# Fitting an antibody to a charged face of L-rhamnose mutarotase

How can an antibody grip a surface where acidic, basic and nonpolar side chains lie close together? Covering a charge strips away its water, a cost that a suitable partner must repay, while nonpolar groups need a snug fit. This site on L-rhamnose mutarotase from Clostridia poses both problems across a helix, strands and loops. All structures and outcomes here are computed predictions, untested by experiment.

Target sequence: MRVGFKLKLKNENVQEEYKKRHDQLWPEMLEVLDKAGIKNYSIWNSGQDLFGYYEVEDLDYSDRVQAESEIVAKWNVYMQDLLESRVDDDSNVFPVKEAMDLMFYKK

Starting antibody Fv: VH: QVQLVQSGAEVKKPGASVKVSCKASGYKSNYYIIHWVRQAPGQGLEWMGRIQVAYDTIKYAPRLQDRVTMTRDTSTSTVYMELSSLRSEDTAVYYCARLFLYTLRKLYWGQGTTVTVSS VL: DVVMTQSPLSLPVTLGQPASISCKSSQSLLRPYGILLLNWFQQRPGQSPRRLIYEGTYQASGVPDRFSGSGSGTDFTLKISRVEAEDVGVYYCMQTEDFILTFGQGTRLEIK

Predicted complex (target, then binder):
Amino acid sequence: MRVGFKLKLKNENVQEEYKKRHDQLWPEMLEVLDKAGIKNYSIWNSGQDLFGYYEVEDLDYSDRVQAESEIVAKWNVYMQDLLESRVDDDSNVFPVKEAMDLMFYKK
Amino acid sequence: QVQLVQSGAEVKKPGASVKVSCKASGYKSNYYIIHWVRQAPGQGLEWMGRIQVAYDTIKYAPRLQDRVTMTRDTSTSTVYMELSSLRSEDTAVYYCARLFLYTLRKLYWGQGTTVTVSS
Amino acid sequence: DVVMTQSPLSLPVTLGQPASISCKSSQSLLRPYGILLLNWFQQRPGQSPRRLIYEGTYQASGVPDRFSGSGSGTDFTLKISRVEAEDVGVYYCMQTEDFILTFGQGTRLEIK
């Protein structure tokens, strides 16, 4: 299954830091992505918008692995200074994320 | 603040269909799941199915899969459950419940919609 | 398919006394990082279900401290340390594996 999503940077001054943190992605985060079965993951930037794409065989499994991960939770807190984020009623931090529809695919 | 608001009570005859709506408010992300659960008078809770609103993926309870249809309207943040070929045993309160995909930890319930099927 | 079994199905209790409700799952609900896919709900007469406990042991916001959850991968318990009149209702355990909800039969708590 192909997954497309959108995130938003807090402002246009954080693009370089966002890229730097991903260039130095925590080894533990790489392990989470592998465990989730995430392949061909890319993130693209235009202005304050970020566009993510990845592929998974089992979306429900991938979403569960990510939602259960303490490493992802720590990453969300770590990235909070760069991304538009929400805080829930238990103080958990999440990026504001919007799923996108696949409009075209050529094999 | 998350709220789920369901459509009003319905009275139907056997053989008809019913379509119940569930509107999400207070959070403008499509990154959640809506479950549908019903409760016949004096009975327990029965899961009917769910729709993952983010990617429009659906699972139905096997006992109901031939009669239930779930759809979404992302422009209004509304999910619909339609149950066809109604029988008297379909008389129940129908609940929608939301699960955010971020944590998978908390289920938030709508107020319920009473559907009465009588001759 | 996961089967959730509650006991007792009826629980008469004297005000101020403790109450305990058991829930067993046919398979382990233990996930990585110690996450338990087990929830407890209270349903008062004429109301929607209300969250009590999530992930086996965590109290939902606004739930009185007298409610606690415990359990392992297959055996779970909801405890009320001192039953109050407002605790009358039906209690359900529920699991969420594969984004499917499976409920126990419910336990009706009544005041003797």

Numbering is sequential along each chain, following no antibody scheme. Binder residues are marked VH or VL, and all others belong to the target. Each mutant is made from the running best, initially the starting design.

## The VH loops and neighbouring CDR-L1

What does VH Y102R do in CDR-H3?

The modelled interface deteriorates sharply. The tyrosine lies against target Phe94 and Lys97 and hydrogen-bonds to the backbone of Pro95 and Lys97. The mutant cannot be placed reliably, but a flexible cation is plausibly a poor substitute for a ring between a phenylalanine and a lysine.

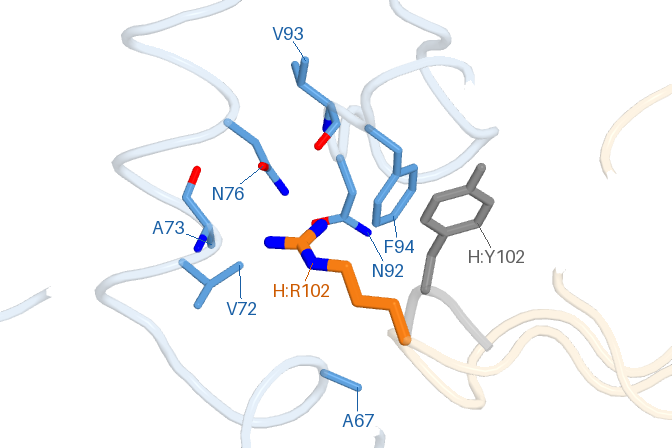
VH Y102R is overlaid on the earlier pose near Ala67, Asn92 and Phe94, with the old side chain gray, the new one orange and target residues blue. The close-ups each come from a single predicted structure, whose polar contacts are dashed; some don't hold up in repeat predictions, and the text doesn't count them.

How do VH N30W and Y31W fare in CDR-H1?

Together they make the modelled interface deteriorate. VH Asn30 touches Ala99 and hydrogen-bonds to its backbone, while VH Tyr31 bonds to Lys97 and rests against both residues. Two indoles may be too bulky for this target loop, though the mutant's placement is uncertain.

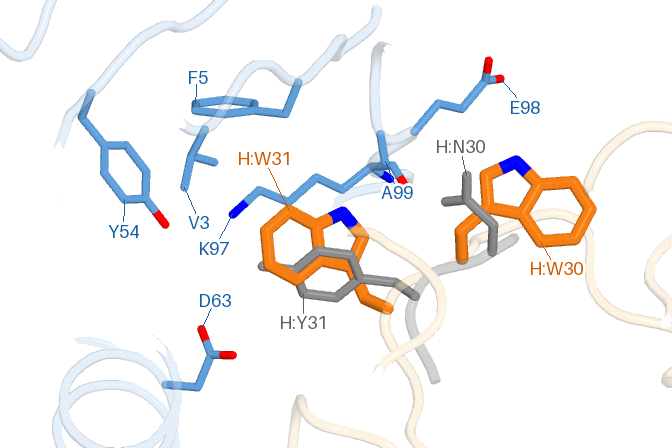
VH N30W and Y31W appear with target Asp63, Lys97, Glu98 and Ala99.

What about VH Q52M in CDR-H2 with VL L37Y in CDR-L1?

A large deterioration of the modelled interface follows. Methionine cannot reproduce the hydrogen bond from VH Gln52 to Asp63, and tyrosine adds bulk where VL Leu37 only grazes Arg64 and Glu68. Either could be responsible, and no dependable complex emerges.

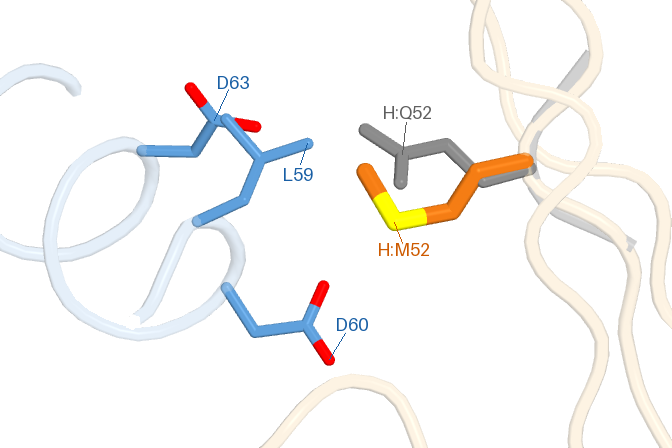
VH Q52M is laid onto the earlier pose beside target Leu59, Asp60 and Asp63.

## The target helix and the Ala99 loop

What happens with VL R31F in CDR-L1 plus VL T96D and E97V in CDR-L3?

The modelled interface improves greatly, and all three substitutions enter the running best. VL Arg31 pairs with Glu68 but sits near the like-charged Arg64; phenylalanine instead nestles against Tyr61, Arg64 and Val65 on the helix. VL Asp96 keeps the threonine's backbone hydrogen bond to Arg64 and adds a salt bridge. VL Glu97 scarcely reaches Arg64, and the valine makes no lasting contact. Better chemistry around Arg64 probably helps, despite the loss of the bond from VH Gln52 to Asp63, but the credit cannot be divided.

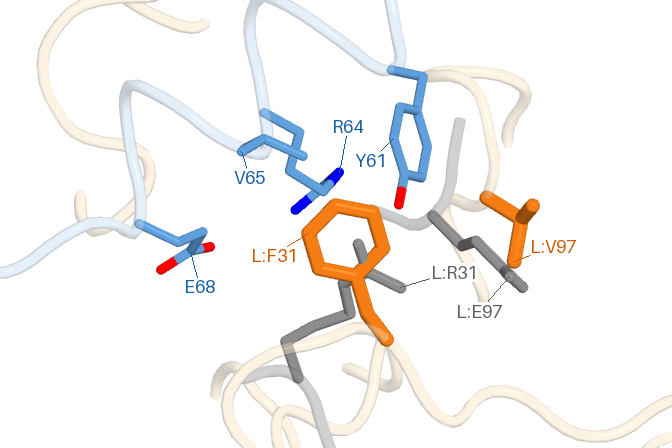
VL R31F and E97V are shown with target Tyr61, Arg64, Val65 and Glu68.

What comes of VH N30G, Y31T and Y55L, spanning CDR-H1 and CDR-H2?

The modelled interface deteriorates severely, leaving no trustworthy arrangement. In the running best, VH Asn30 holds Ala99, and VH Tyr31 contacts Asp63 and Lys97. VH Tyr55 covers Met1, Val3, Leu59 and Ala99 while hydrogen-bonding to the Gly4 backbone. Shrinking all three probably sacrifices both packing and polar bonds.

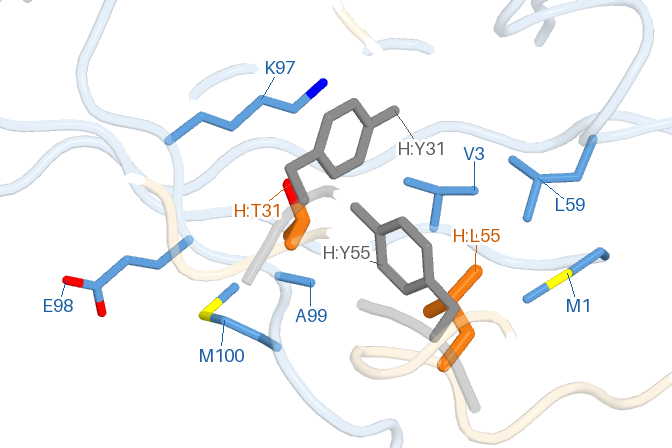
VH Y55L and Y31T are superimposed on the earlier pose near target Met1, Val3, Leu59, Lys97 and Ala99.

How does VH A54T in CDR-H2 turn out?

Here the modelled interface deteriorates. Threonine presses against Ala99, which alanine only brushes, and VH Gln52 regains its bond to Asp63. However, VH Tyr55 and VH Thr57 both lose Met1, suggesting that the branched side chain shifts the loop.

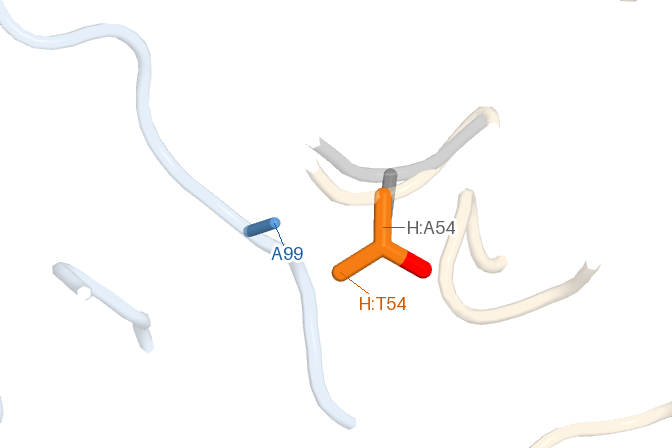
VH A54T is drawn beside target Ala99.

## CDR-H3 and the VL loops along the helix

What if VH Y102R is combined with VL F99Y in CDR-L3?

The modelled interface deteriorates markedly. VL Tyr99 touches Asp60 and Arg64 just as phenylalanine does. VH Arg102 retains Phe94 but abandons Lys97 for Ala67, and contacts elsewhere with Met1, Ala99 and Asp101 disappear. The arginine is the likelier cause, since it was also harmful alone.

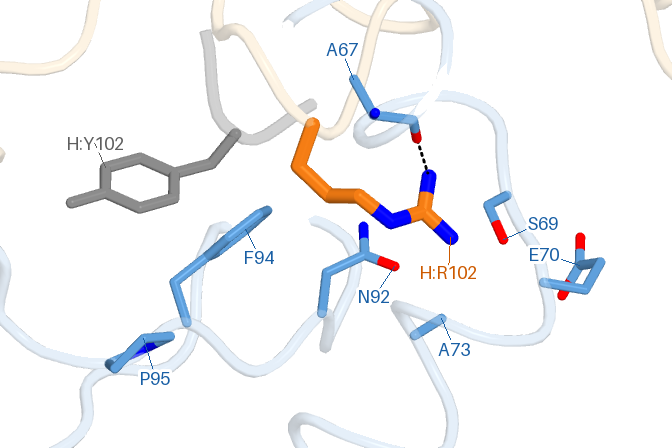
VH Y102R appears among target Ala67, Asn92, Phe94 and Pro95.

What is the effect of VH L104Y in CDR-H3?

It makes the modelled interface deteriorate steeply. Leucine fits against Arg64, Ala67 and Glu68 on the helix. A longer, rigid ring may lack room there, although the mutant gives no reliable structure to confirm this.

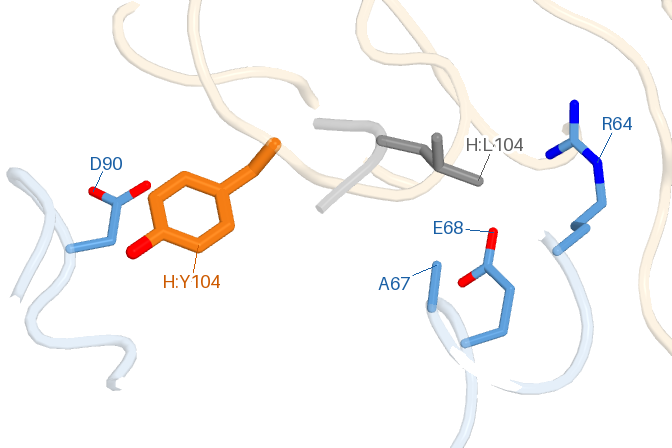
VH L104Y is overlaid on the earlier pose by target Arg64, Ala67 and Glu68.

How do VH R50Y, VH L104W and VL D96W behave together?

The modelled interface deteriorates heavily, with no convincing placement. Two salt bridges become impossible: VH Arg50 in CDR-H2 with Asp60, and VL Asp96 with Arg64. Tryptophan may also crowd the helix where VH Leu104 sits.

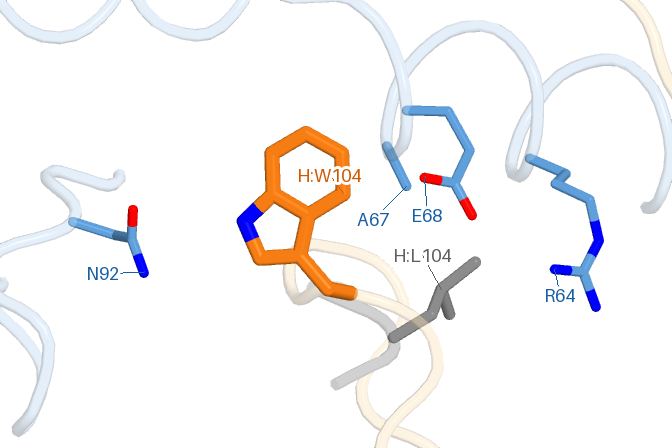
VH L104W is set onto the earlier pose near target Arg64, Ala67, Glu68 and Asn92.

Where does VL F31E lead?

It leads to a large deterioration of the modelled interface. The ring's contacts with Tyr61, Arg64 and Val65 vanish, and the new carboxylate lies near Glu68. Lost packing and charge repulsion probably both contribute.

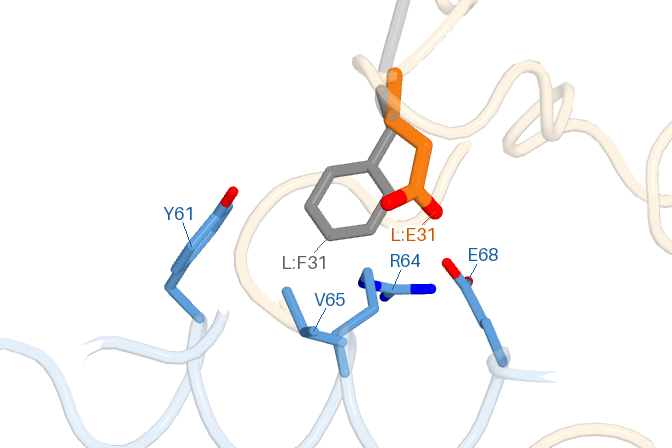
VL F31E is shown facing target Tyr61, Arg64, Val65 and Glu68.

What follows from VL E55M in CDR-L2 with VL D96R?

The modelled interface deteriorates greatly. Methionine removes a negative charge near Glu68 but hardly contacts it. VL Arg96 keeps the backbone bond to Arg64 and gains a salt bridge with Glu68, yet puts a positive charge beside Arg64, the aspartate's former partner. That reversal may outweigh the gains.

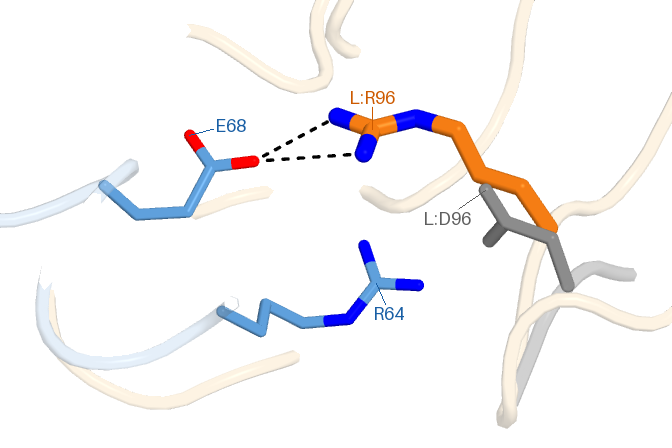
VL D96R appears with target Arg64 and Glu68.

And VH L101G together with VH Y102R?

Again the modelled interface deteriorates sharply, and the binder's position is unresolved. VH Leu101 only skims Asp63 and Ala67, though glycine could loosen CDR-H3. Removing VH Tyr102 from Phe94 and Lys97 may be explanation enough.

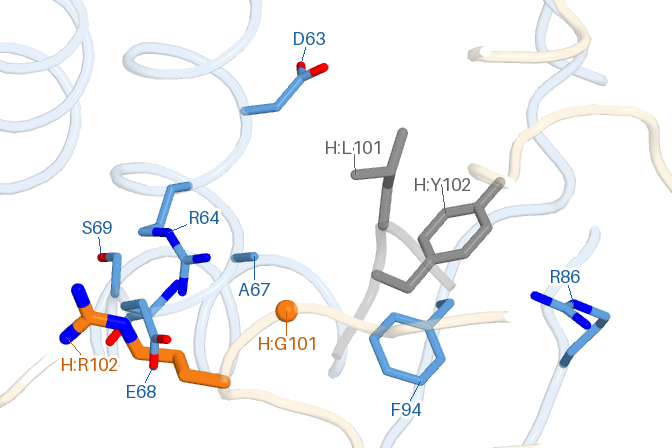
VH L101G and Y102R are laid onto the earlier pose near target Asp63, Ala67 and Phe94.

## CDR-H2 and the surrounding loops

What does VH Q52R change?

The modelled interface improves, making this mutant the running best. Glutamine by now makes only glancing contact with Leu59 and Asp63. Arginine lays its chain along Leu59 and forms salt bridges with Asp60 and Asp63, while VH Tyr55 gains packing against Gly4. A long cation appears well matched to two acids one helical turn apart.

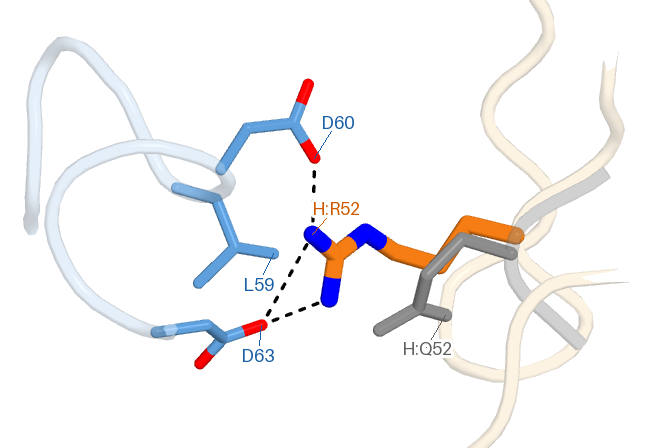
VH Q52R is drawn with target Leu59, Asp60 and Asp63.

How does the mutant with VH Y102W, VL I35F and VL F99W fare?

Its modelled interface deteriorates severely. VH Trp102 keeps Phe94 but loses the tyrosine's packing and backbone bond at Lys97. VL Phe35 still meets Glu68, and VL Trp99 still meets Asp60 and Arg64. Packing against Met1 and Gly4 also thins, so the combined bulk may displace the binder.

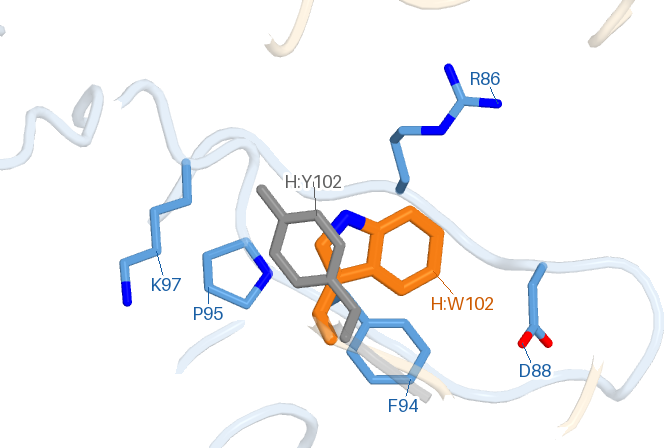
VH Y102W is shown near target Arg86, Phe94, Pro95 and Lys97.

What about VL F31W?

The modelled interface is essentially unchanged, and the running best keeps phenylalanine. Tryptophan covers the same Tyr61, Arg64 and Val65, although VL Tyr33 loses Val65 and Glu68 and VH Thr57 loses Met1. Either ring seems to suit this patch.

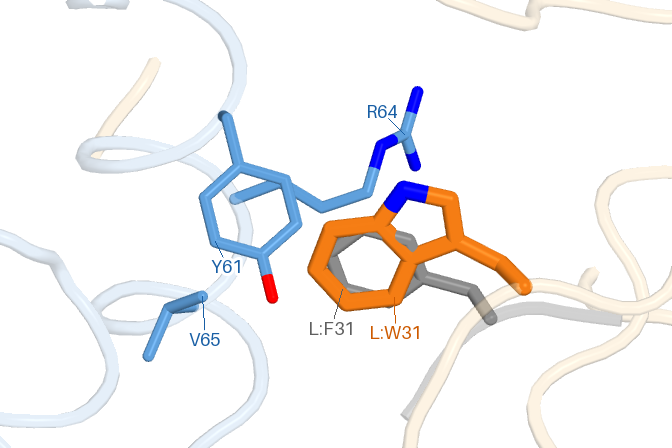
VL F31W appears beside target Tyr61, Arg64 and Val65.

What results from VH N30L in CDR-H1 with VL Y33Q in CDR-L1?

The modelled interface improves, and both substitutions are kept. VH Leu30 gives up the asparagine's hold on Ala99, and VL Gln33 merely grazes Lys35, where tyrosine covers Lys35, Val65, Glu68 and Ser69. These local losses do not explain the result. The benefit may be indirect: VH Tyr31 trades Asp63 for Glu98 and the Ala99 backbone, and VH Lys106 gains a salt bridge with Asp88.

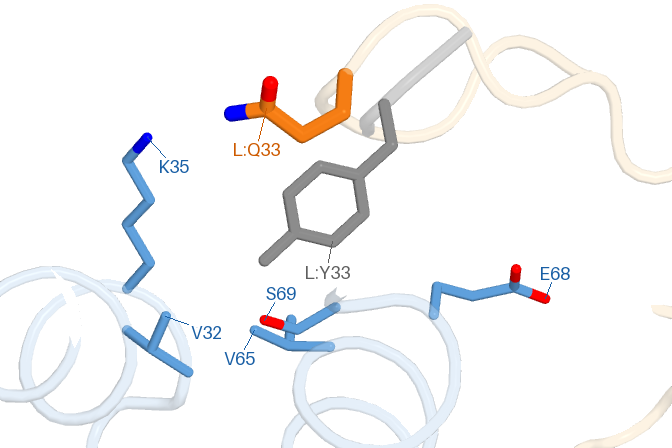
VL Y33Q is shown with target Lys35, Val65, Glu68 and Ser69.

## The whole interface

The best design overall carries VH N30L and Q52R with VL R31F, Y33Q, T96D and E97V. Its modelled interface is confidently placed and improves greatly on the start.

Final sequence: VH: QVQLVQSGAEVKKPGASVKVSCKASGYKSLYYIIHWVRQAPGQGLEWMGRIRVAYDTIKYAPRLQDRVTMTRDTSTSTVYMELSSLRSEDTAVYYCARLFLYTLRKLYWGQGTTVTVSS VL: DVVMTQSPLSLPVTLGQPASISCKSSQSLLFPQGILLLNWFQQRPGQSPRRLIYEGTYQASGVPDRFSGSGSGTDFTLKISRVEAEDVGVYYCMQDVDFILTFGQGTRLEIK

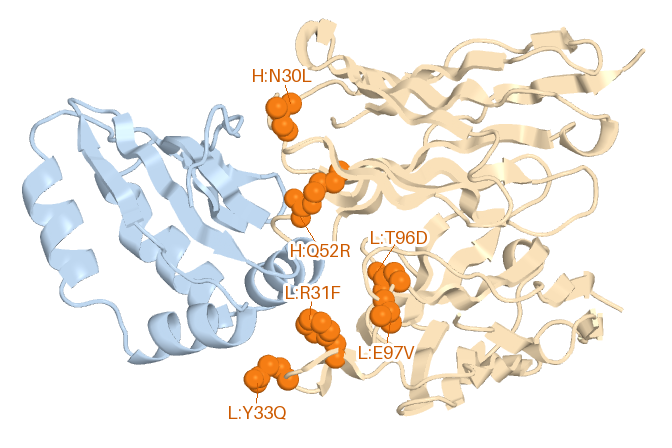
The final complex shows the target in pale blue, the binder in pale orange and side chains that differ from the start as orange spheres.

What, then, does this target want from a binder?

Along the helix, the predictions favor charges matched residue by residue: VH Arg50, Arg52 and Lys59 around target Asp60, VH Arg52 also reaching Asp63, VH Arg105 at Glu68, and an acid at VL 96 for Arg64. Beyond it, VH Lys106 meets Asp88, Asp89 and Asp90.

For packing, they favor an aromatic ring at VL 31, leucine at VH 104 and tyrosine at VH 102 beside Phe94. Tyrosines at VH 31 and VH 55 cover the Ala99 loop and the first strand, though neither was varied alone.

They disfavor an acid at VL 31, arginine at VH 102, threonine at VH 54, large rings at VH 104 and, less certainly, positive charge beside Arg64.